Mutations in a nanobody designed against phosphoribosyl-AMP cyclohydrolase

Target, phosphoribosyl-AMP cyclohydrolase: MAFDPASLTFDANGLIPAVAQDHATGEVLMMAWMNAEAVARTVETGCVTYWSRSRQAFWVKGETSGHVQRLIELRIDCDRDCLLLLIEQEGPACHTNRRSCFYTALREGEERIILDPMV

Starting nanobody binder, numbered sequentially along the chain: EVQLVESGGGLVQAGGSLRLSCAASGFTSSRRVEYWYRQAPGKEREWVAAILLNGSIKYADSVKGRFTISRDNSKNTVYLQMNSLKPEDTAVYYCNVGEWPSPLRAEYYWGQGTQVTVSS

Computed backbone of the complex, before any changes:
């Protein structure tokens, strides 16, 4: 085993941000947080696991909705304090039923909704 | 070449059982994840059950206690035992397998699906 989650730079709360990106299209789908154990679970299972600060609990994205995020590759940024998760995921990644949680754009000084909920 | 072939679908009355099979060939690595997905008409494909890389088993909440995923390595086949079937389980069921032929990146493959229809 070459990779050790303890080698990452976690913030003062023991968390690291993780950005999920559609591996096929390049679309950024969401961002959430992981503690060291969530990172370990993600690598060990191939199924993305986040840490919920509000619930103080692990969270497998898509367990309830059926749209789990399957890990293709985990990448570490240059400062080792952010993760990029290349994933495969059917359907919406966002609880709003949208493909991406980044569905509000600031354009011409105004907020605009640029993604509709999926059917 | 990788091939996944599902079988065992059909028409069944509510409360009944079916066993789906996914026969696999052409994989070069034993490091695999196995999934069952399903797709009802007009909906996105959704996860049902999985055997993860570390061997742990997980189920979607809607099927817990009714469905069982298993694997027979000698036959290179993954199964989904579906009990207490409901009309809401009506869907095309897909086998999906992810493989790490190198330690760096997974590839995922889909079968063509098998129809399950649960009559009320």
């Amino acid at each position: 085993m070459a990779f050790d989650p303890a080698s990452l730079t976690f913030d003062a709360n023991g968390l690291i941000p993780a950005v999920a990106q559609d591996h096929a299209t390049g679309e950024v789908l969401m961002m959430a947080w992981m503690n060291a154990e969530a990172v370990a679970r993600t690598v060990e299972t191939g199924c993305v696991t986040y840490w919920s600060r509000s619930r103080q609990a692990f969270w497998v994205k898509g367990e309830t909705s059926g749209h789990v995020q399957r890990l293709i590759e985990l990448r570490i940024d240059c400062d080792r304090d952010c993760l990029l998760l290349l994933i495969e995921q059917e359907g919406p990644a966002c609880h709003t039923n949208r493909r991406s949680c980044f569905y509000t754009a600031l354009r011409e000084g105004e907020e605009r909704i640029i993604l509709d909920p999926m059917v | 070449e990788v091939q996944l072939v599902e079988s065992g679908g059909g028409l069944v009355q509510a409360g009944g059982s079916l066993r789906l099979s996914c026969a696999a060939s052409g994989f070069t690595s034993s490091r695999r994840v196995e999934y069952w997905y399903r797709q009802a008409p007009g909906k996105e494909r959704e996860w049902v059950a999985a055997i993860l890389l570390n061997g742990s088993i997980k189920y979607a909440d809607s099927v817990k206690g009714r469905f069982t995923i298993s694997r027979d390595n000698s036959k290179n086949t993954v199964y989904l035992q579906m009990n207490s079937l409901k009309p809401e389980d009506t869907a095309v069921y897909y086998c999906n397998v992810g493989e790490w032929p190198s330690p760096l990146r997974a590839e995922y493959y889909w079968g063509q699906g098998t129809q399950v229809t649960v009559s009320s």

All structures and effects on binding are computed predictions that have not been tested experimentally.

1. The CDR2 mutation p.Leu52Gly gives a large predicted loss in binding relative to the parent sequence, here the starting nanobody. Leu52 rests against target Thr45 and Cys47, whereas the glycine design cannot be placed reliably on the target. Removing the side chain probably costs this packing and may also loosen the loop. The mutation is discarded.

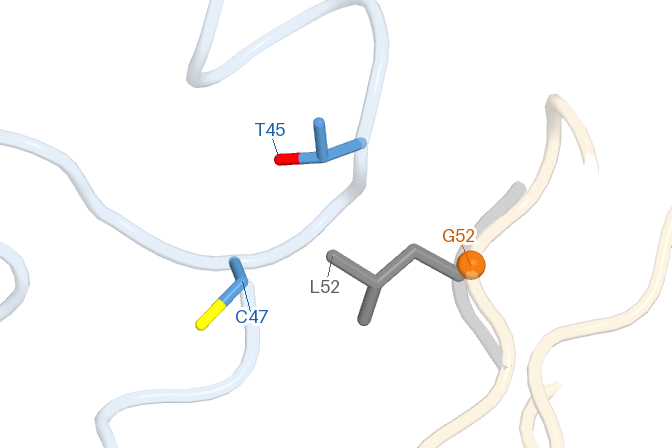
Close-up of p.Leu52Gly overlaid on the parent pose, with the old side chain in gray, the new residue in orange, and target Thr45 and Cys47 in blue. In every panel, a dashed line is a polar contact in that particular model; the text follows the consensus of the predictions, so the two can differ.

2. With p.Asn54Val, also in CDR2, predicted affinity is much lower, and the parent sequence stands. Asn54 only grazes target Glu44 and Thr45, yet the valine design has no dependable binding mode. Such light contact does not explain the loss, although a β-branched residue may suit the loop conformation poorly.

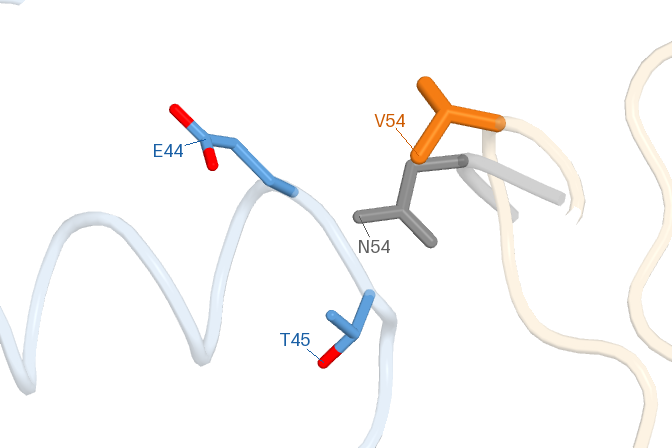
The p.Asn54Val design overlaid on the parent pose, with target Glu44 and Thr45.

3. In CDR3, p.Tyr108Glu is predicted to impair binding severely and is not kept. Tyr108 lies against target Arg70 and Ile72 and hydrogen-bonds to the backbone of target Leu71. With glutamate, the placement of the binder becomes uncertain. A carboxylate could in principle pair with arginine, but it appears to be a poor substitute for the broad phenolic ring.

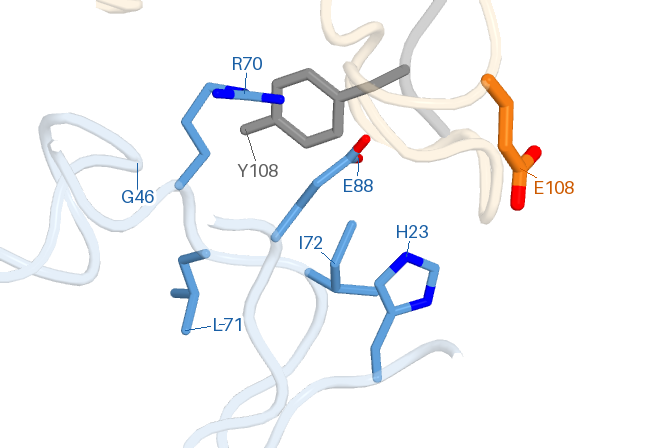
The p.Tyr108Glu design overlaid on the parent pose, with target His23, Gly46, Arg70, Leu71, Ile72 and Glu88.

4. The modelled interface deteriorates sharply with p.Arg105Val in CDR3, so arginine stays. Arg105 contacts target Ile72 and forms a salt bridge with target Glu73, although it lies near the like charge of target Arg75. The valine design yields no well-defined complex, suggesting that reach or positive charge is worth more here than relief from that repulsion.

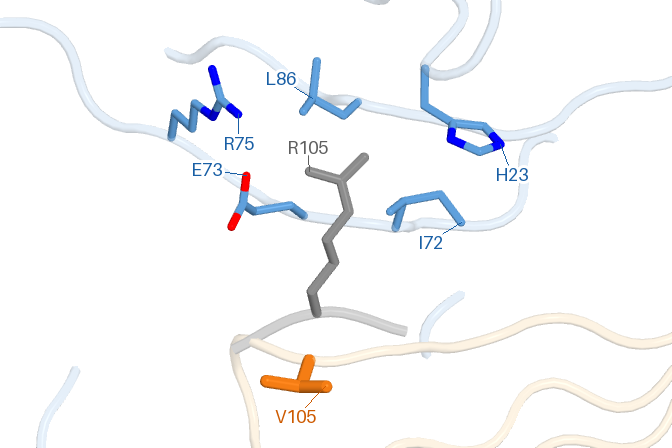
The p.Arg105Val design overlaid on the parent pose, with target His23, Ile72, Glu73, Arg75 and Leu86.

5. The CDR3 mutation p.Pro101Arg gives a predicted gain and enters the parent sequence. Neither proline nor arginine touches the target consistently, but binder Tyr108 gains packing against target Leu71 and Glu88. The benefit is therefore probably indirect: releasing the backbone constraint of proline may let the loop settle more closely.

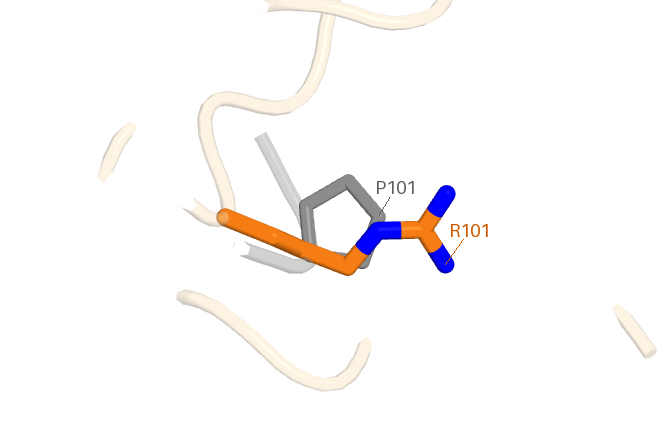
Close-up of p.Pro101Arg, with no target residue near enough to be drawn.

6. For p.Tyr108Asp, the predicted effect is strongly negative, and the parent sequence is unchanged. Tyr108 now fits against target Arg70, Leu71, Ile72 and Glu88 while keeping its hydrogen bond to the Leu71 backbone. The aspartate design finds no reliable orientation, plausibly because so short a side chain cannot cover this patch.

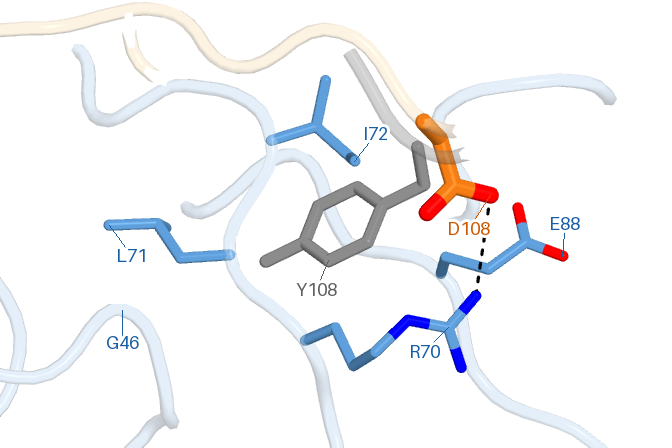
Close-up of p.Tyr108Asp with target Gly46, Arg70, Leu71, Ile72 and Glu88.

7. At the same position, p.Tyr108Phe produces a large predicted loss and is rejected. Phenylalanine preserves the ring and lacks only the hydroxyl, yet the complex is no longer modelled with confidence. This points to the hydrogen bond with the backbone of target Leu71 as an important complement to the aromatic packing.

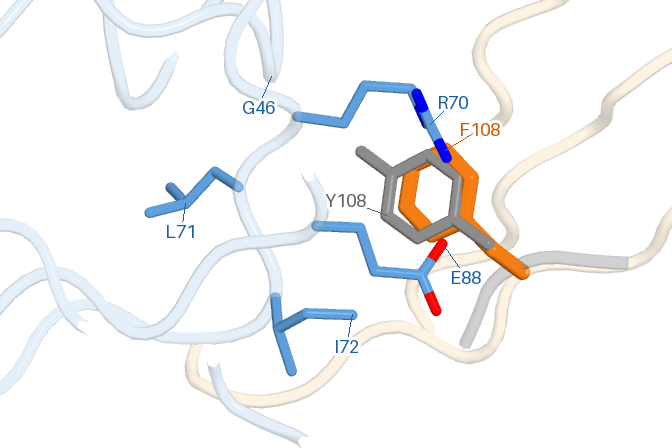
The p.Tyr108Phe design overlaid on the parent pose, with target Gly46, Arg70, Leu71, Ile72 and Glu88.

8. In CDR2, p.Lys58Met is predicted to improve binding greatly, and it joins p.Pro101Arg in the parent sequence. Lys58 forms a salt bridge with target Glu63, whereas Met58 packs against target Val60. Binder Leu52 and Asn96 also gain packing with target Cys47 and Arg70, respectively. Surface salt bridges often contribute little because water competes for both charges, so a flexible nonpolar side chain against valine may be the more profitable contact.

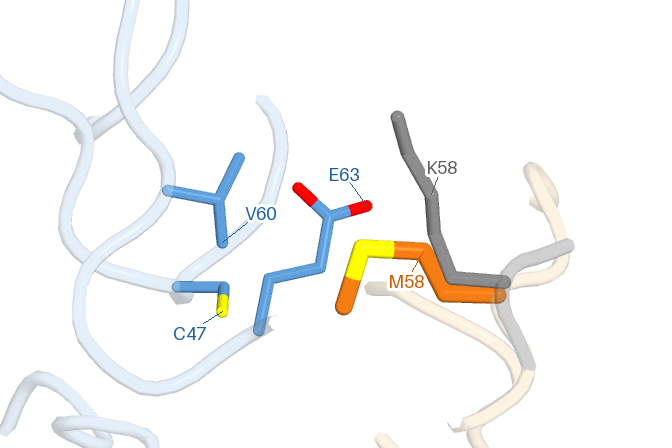
Close-up of p.Lys58Met with target Cys47, Val60 and Glu63.

9. Predicted affinity is far lower with the CDR3 mutation p.Ala106Trp, which is dropped. Ala106 makes a main-chain hydrogen bond with the backbone of target Ile72, and the tryptophan design has no trustworthy docked arrangement. Backbone pairing holds the chains close together, probably leaving too little room for an indole ring.

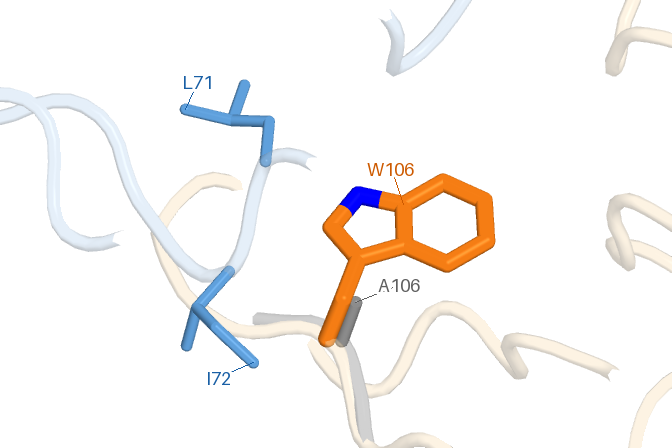
The p.Ala106Trp design overlaid on the parent pose, with target Leu71 and Ile72.

10. For p.Pro103Gly in CDR3, the predicted effect is positive, and the mutation is carried forward with p.Lys58Met + p.Pro101Arg. Neither residue at position 103 has a persistent target contact, and binder Arg105 loses its salt bridge to target Glu73. The contacts thus do not account for the gain. Glycine may allow a loop shape that proline excludes.

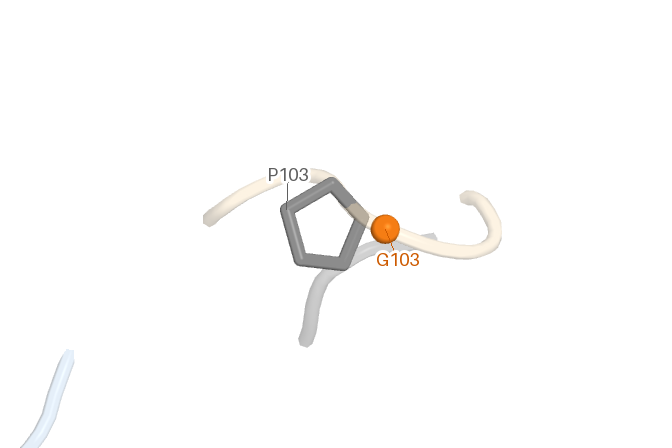
Close-up of p.Pro103Gly, with no target residue near enough to be drawn.

11. With p.Leu52Thr, the modelled interface deteriorates markedly, and leucine is retained. Leu52 spans target Thr45 and Cys47, but threonine reaches only Thr45. Binder Met58 picks up contact with target Cys47, and binder Asp61 hydrogen-bonds to target Thr64, without making up the deficit. Together with the glycine result, this suggests that position 52 needs a sizeable nonpolar side chain.

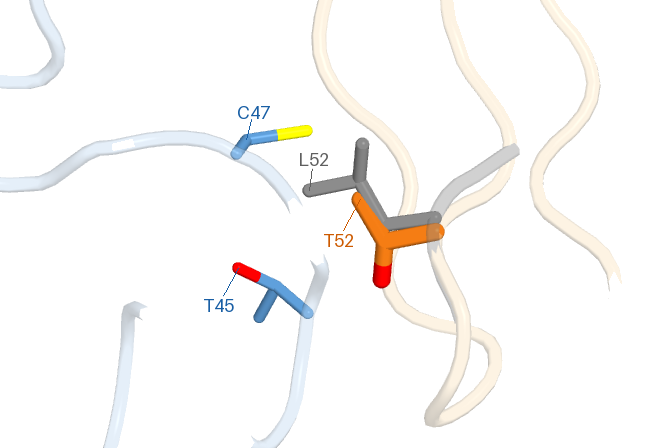
Close-up of p.Leu52Thr with target Thr45 and Cys47.

12. The mutation p.Tyr108Lys brings a large predicted loss and is not adopted. Tyrosine covers target Arg70, Leu71, Ile72 and Glu88, whereas lysine leaves the binding mode unresolved. Although lysine could complement Glu88, it gives up the ring and hydroxyl and would bring a positive charge near Arg70.

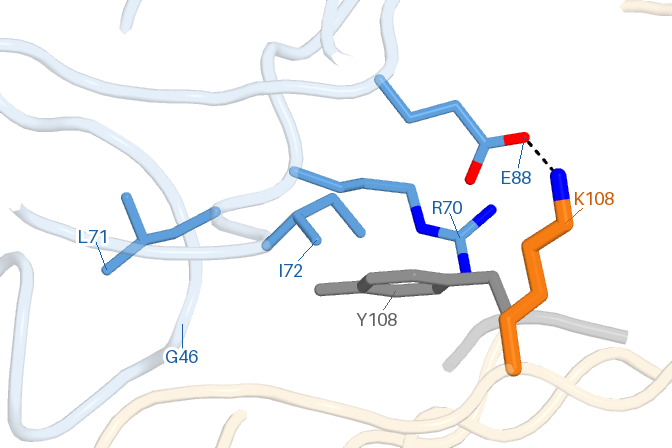
Close-up of p.Tyr108Lys with target Gly46, Arg70, Leu71, Ile72 and Glu88.

13. In CDR2, p.Leu53Phe is predicted to impair binding greatly, leaving the parent sequence as it is. Leu53 lies against target Glu44 and Thr45 and shares a backbone hydrogen bond with Thr45. Phenylalanine extends the packing to target Gly46 but loses that bond. Binder Asn54 also loses its backbone hydrogen bond to target Glu44, and binder Tyr37 its packing with target Arg70 and Glu90. The larger ring seems to push the loop out of position and shift the wider interface.

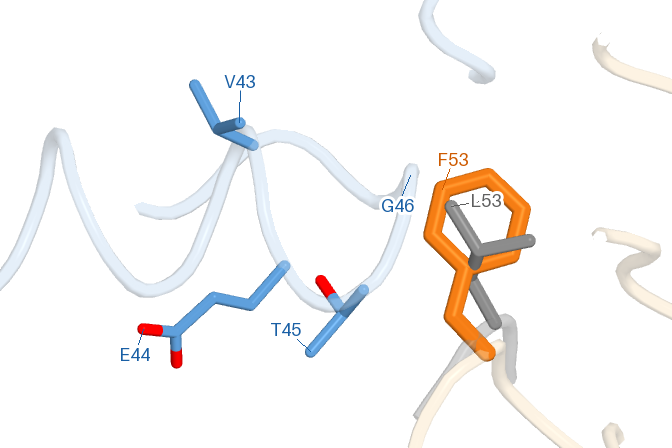
Close-up of p.Leu53Phe with target Val43, Glu44, Thr45 and Gly46.

14. On the current parent sequence, p.Tyr108Glu gives much lower predicted affinity and is discarded. As in design 3, no convincing complex emerges once the tyrosine packing and the hydrogen bond to target Leu71 are removed. The mutations accumulated since then do not appear to lessen the dependence on Tyr108.

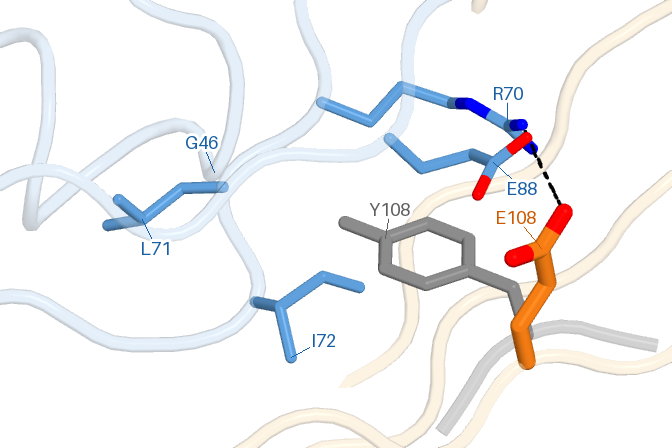
Close-up of p.Tyr108Glu with target Gly46, Arg70, Leu71, Ile72 and Glu88.

15. In the same background, p.Tyr108Asp has a strongly negative predicted effect and is not kept. This time contacts can be assigned: Asp108 forms a salt bridge with target Arg70 but sits against the like-charged target Glu88. The tyrosine contacts with target Leu71 and Ile72 disappear, as does the packing of binder Leu52 on target Cys47. An ion pair apparently cannot replace the fit of tyrosine at this site of mixed charge.

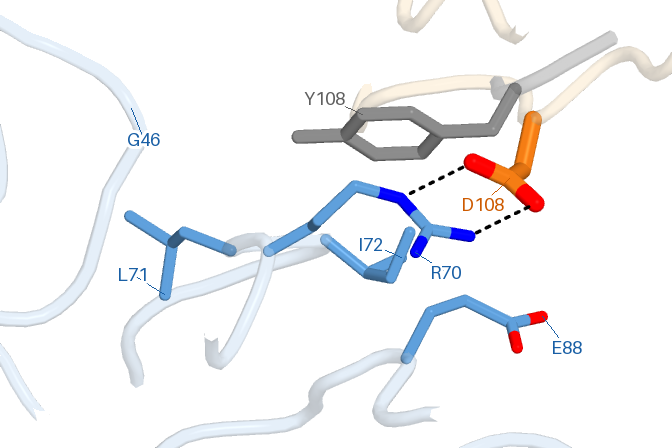
Close-up of p.Tyr108Asp with target Gly46, Arg70, Leu71, Ile72 and Glu88.

16. Applied to the current parent sequence, p.Asn54Val gives a predicted loss, smaller than in design 2, and asparagine stays. Asn54 here makes a backbone-to-backbone hydrogen bond with target Glu44, which valine exchanges for simple packing. Asparagine readily adopts turn conformations that valine disfavors, so its role may be to shape the main chain.

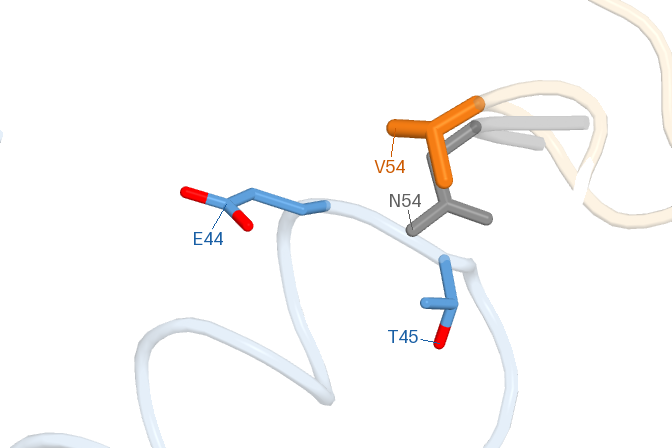
Close-up of p.Asn54Val with target Glu44 and Thr45.

17. Predicted affinity is lower with p.Asn96Glu at the base of CDR3, and the mutation is rejected. Asn96 touches target Arg70 and hydrogen-bonds to it. Glutamate keeps the packing and forms a salt bridge instead. The cost of stripping water from a carboxylate, or of fitting a longer side chain, may outweigh the added attraction.

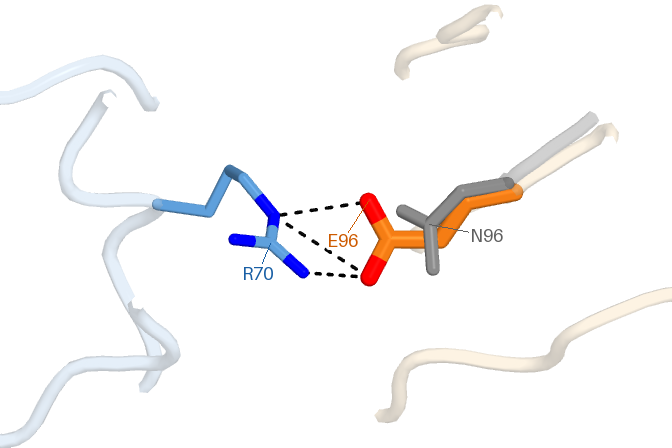
Close-up of p.Asn96Glu with target Arg70.

18. The mutation p.Arg105Lys leaves predicted binding essentially unchanged, and the parent sequence keeps arginine. Both side chains lie along target Ile72 and Glu73, near target Arg75, but only arginine hydrogen-bonds to target His23. That bond seems dispensable. Set beside the valine design, this suggests that a long, positively charged side chain suffices.

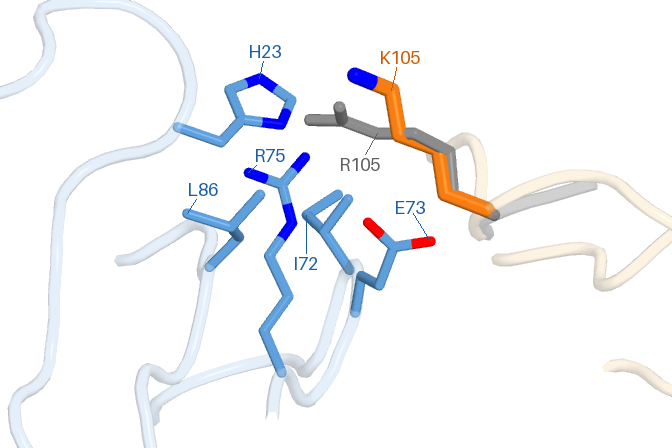
Close-up of p.Arg105Lys with target His23, Ile72, Glu73, Arg75 and Leu86.

19. With p.Tyr35Val in CDR1, the modelled interface deteriorates severely, and tyrosine is retained. Tyr35 rests against target Arg70, while the valine design cannot be positioned with any certainty. Aromatic rings pack well against arginine, and valine is probably too short to supply that surface.

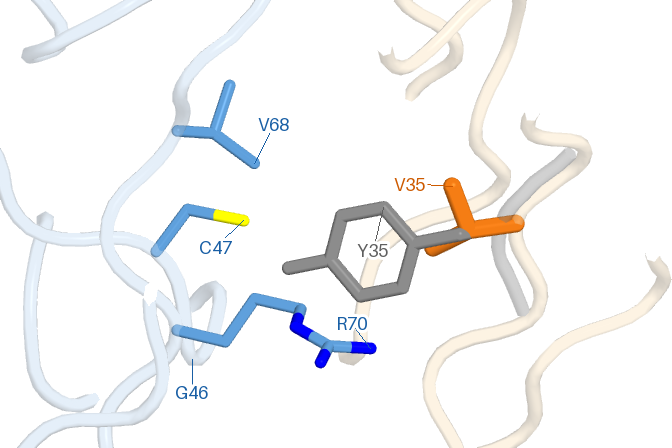
Close-up of p.Tyr35Val with target Gly46, Cys47, Val68 and Arg70.

The best design overall is p.Lys58Met + p.Pro101Arg + p.Pro103Gly, which has a confidently modelled interface and a large predicted gain over the starting nanobody.

Final sequence: EVQLVESGGGLVQAGGSLRLSCAASGFTSSRRVEYWYRQAPGKEREWVAAILLNGSIMYADSVKGRFTISRDNSKNTVYLQMNSLKPEDTAVYYCNVGEWRSGLRAEYYWGQGTQVTVSS

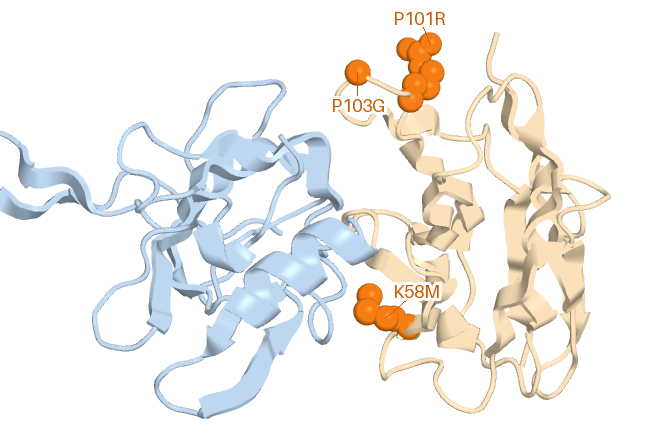
The whole final complex, with the target in pale blue, the binder in pale orange, and side chains that differ from the start as orange spheres.

The predictions favor a binder that surrounds target Arg70 with aromatic and neutral polar side chains, here Tyr35, Tyr37, Asn96 and Tyr108. Position 108 appears to need both the ring and the hydroxyl that reaches the backbone of target Leu71. Nearby, a small residue at binder position 106 suits backbone pairing with target Ile72, and either arginine or lysine serves at 105. Replacing the prolines at 101 and 103 with arginine and glycine, respectively, is also favored, probably through loop conformation.

In CDR2, the predictions favor Leu52 across target Thr45 and Cys47, Met58 against target Val60, and Leu53 and Asn54 to support backbone hydrogen bonds with target Thr45 and Glu44. The framework supplies further contacts whose importance is not probed by mutation. Binder Trp47 meets target Glu63, Gly66 and Val68, binder Tyr37, Arg45 and Trp110 gather around target Glu90, and binder Glu44 touches target Gly91 and Met118.

The models argue against charged replacements at binder position 108 and glutamate at 96, even when a salt bridge forms. They also disfavor smaller side chains at 35, 52 and 105, bulky aromatics at 53 and 106, and valine at 54. On this surface, close packing and intact hydrogen bonds to the target backbone are predicted to matter more than additional ion pairs.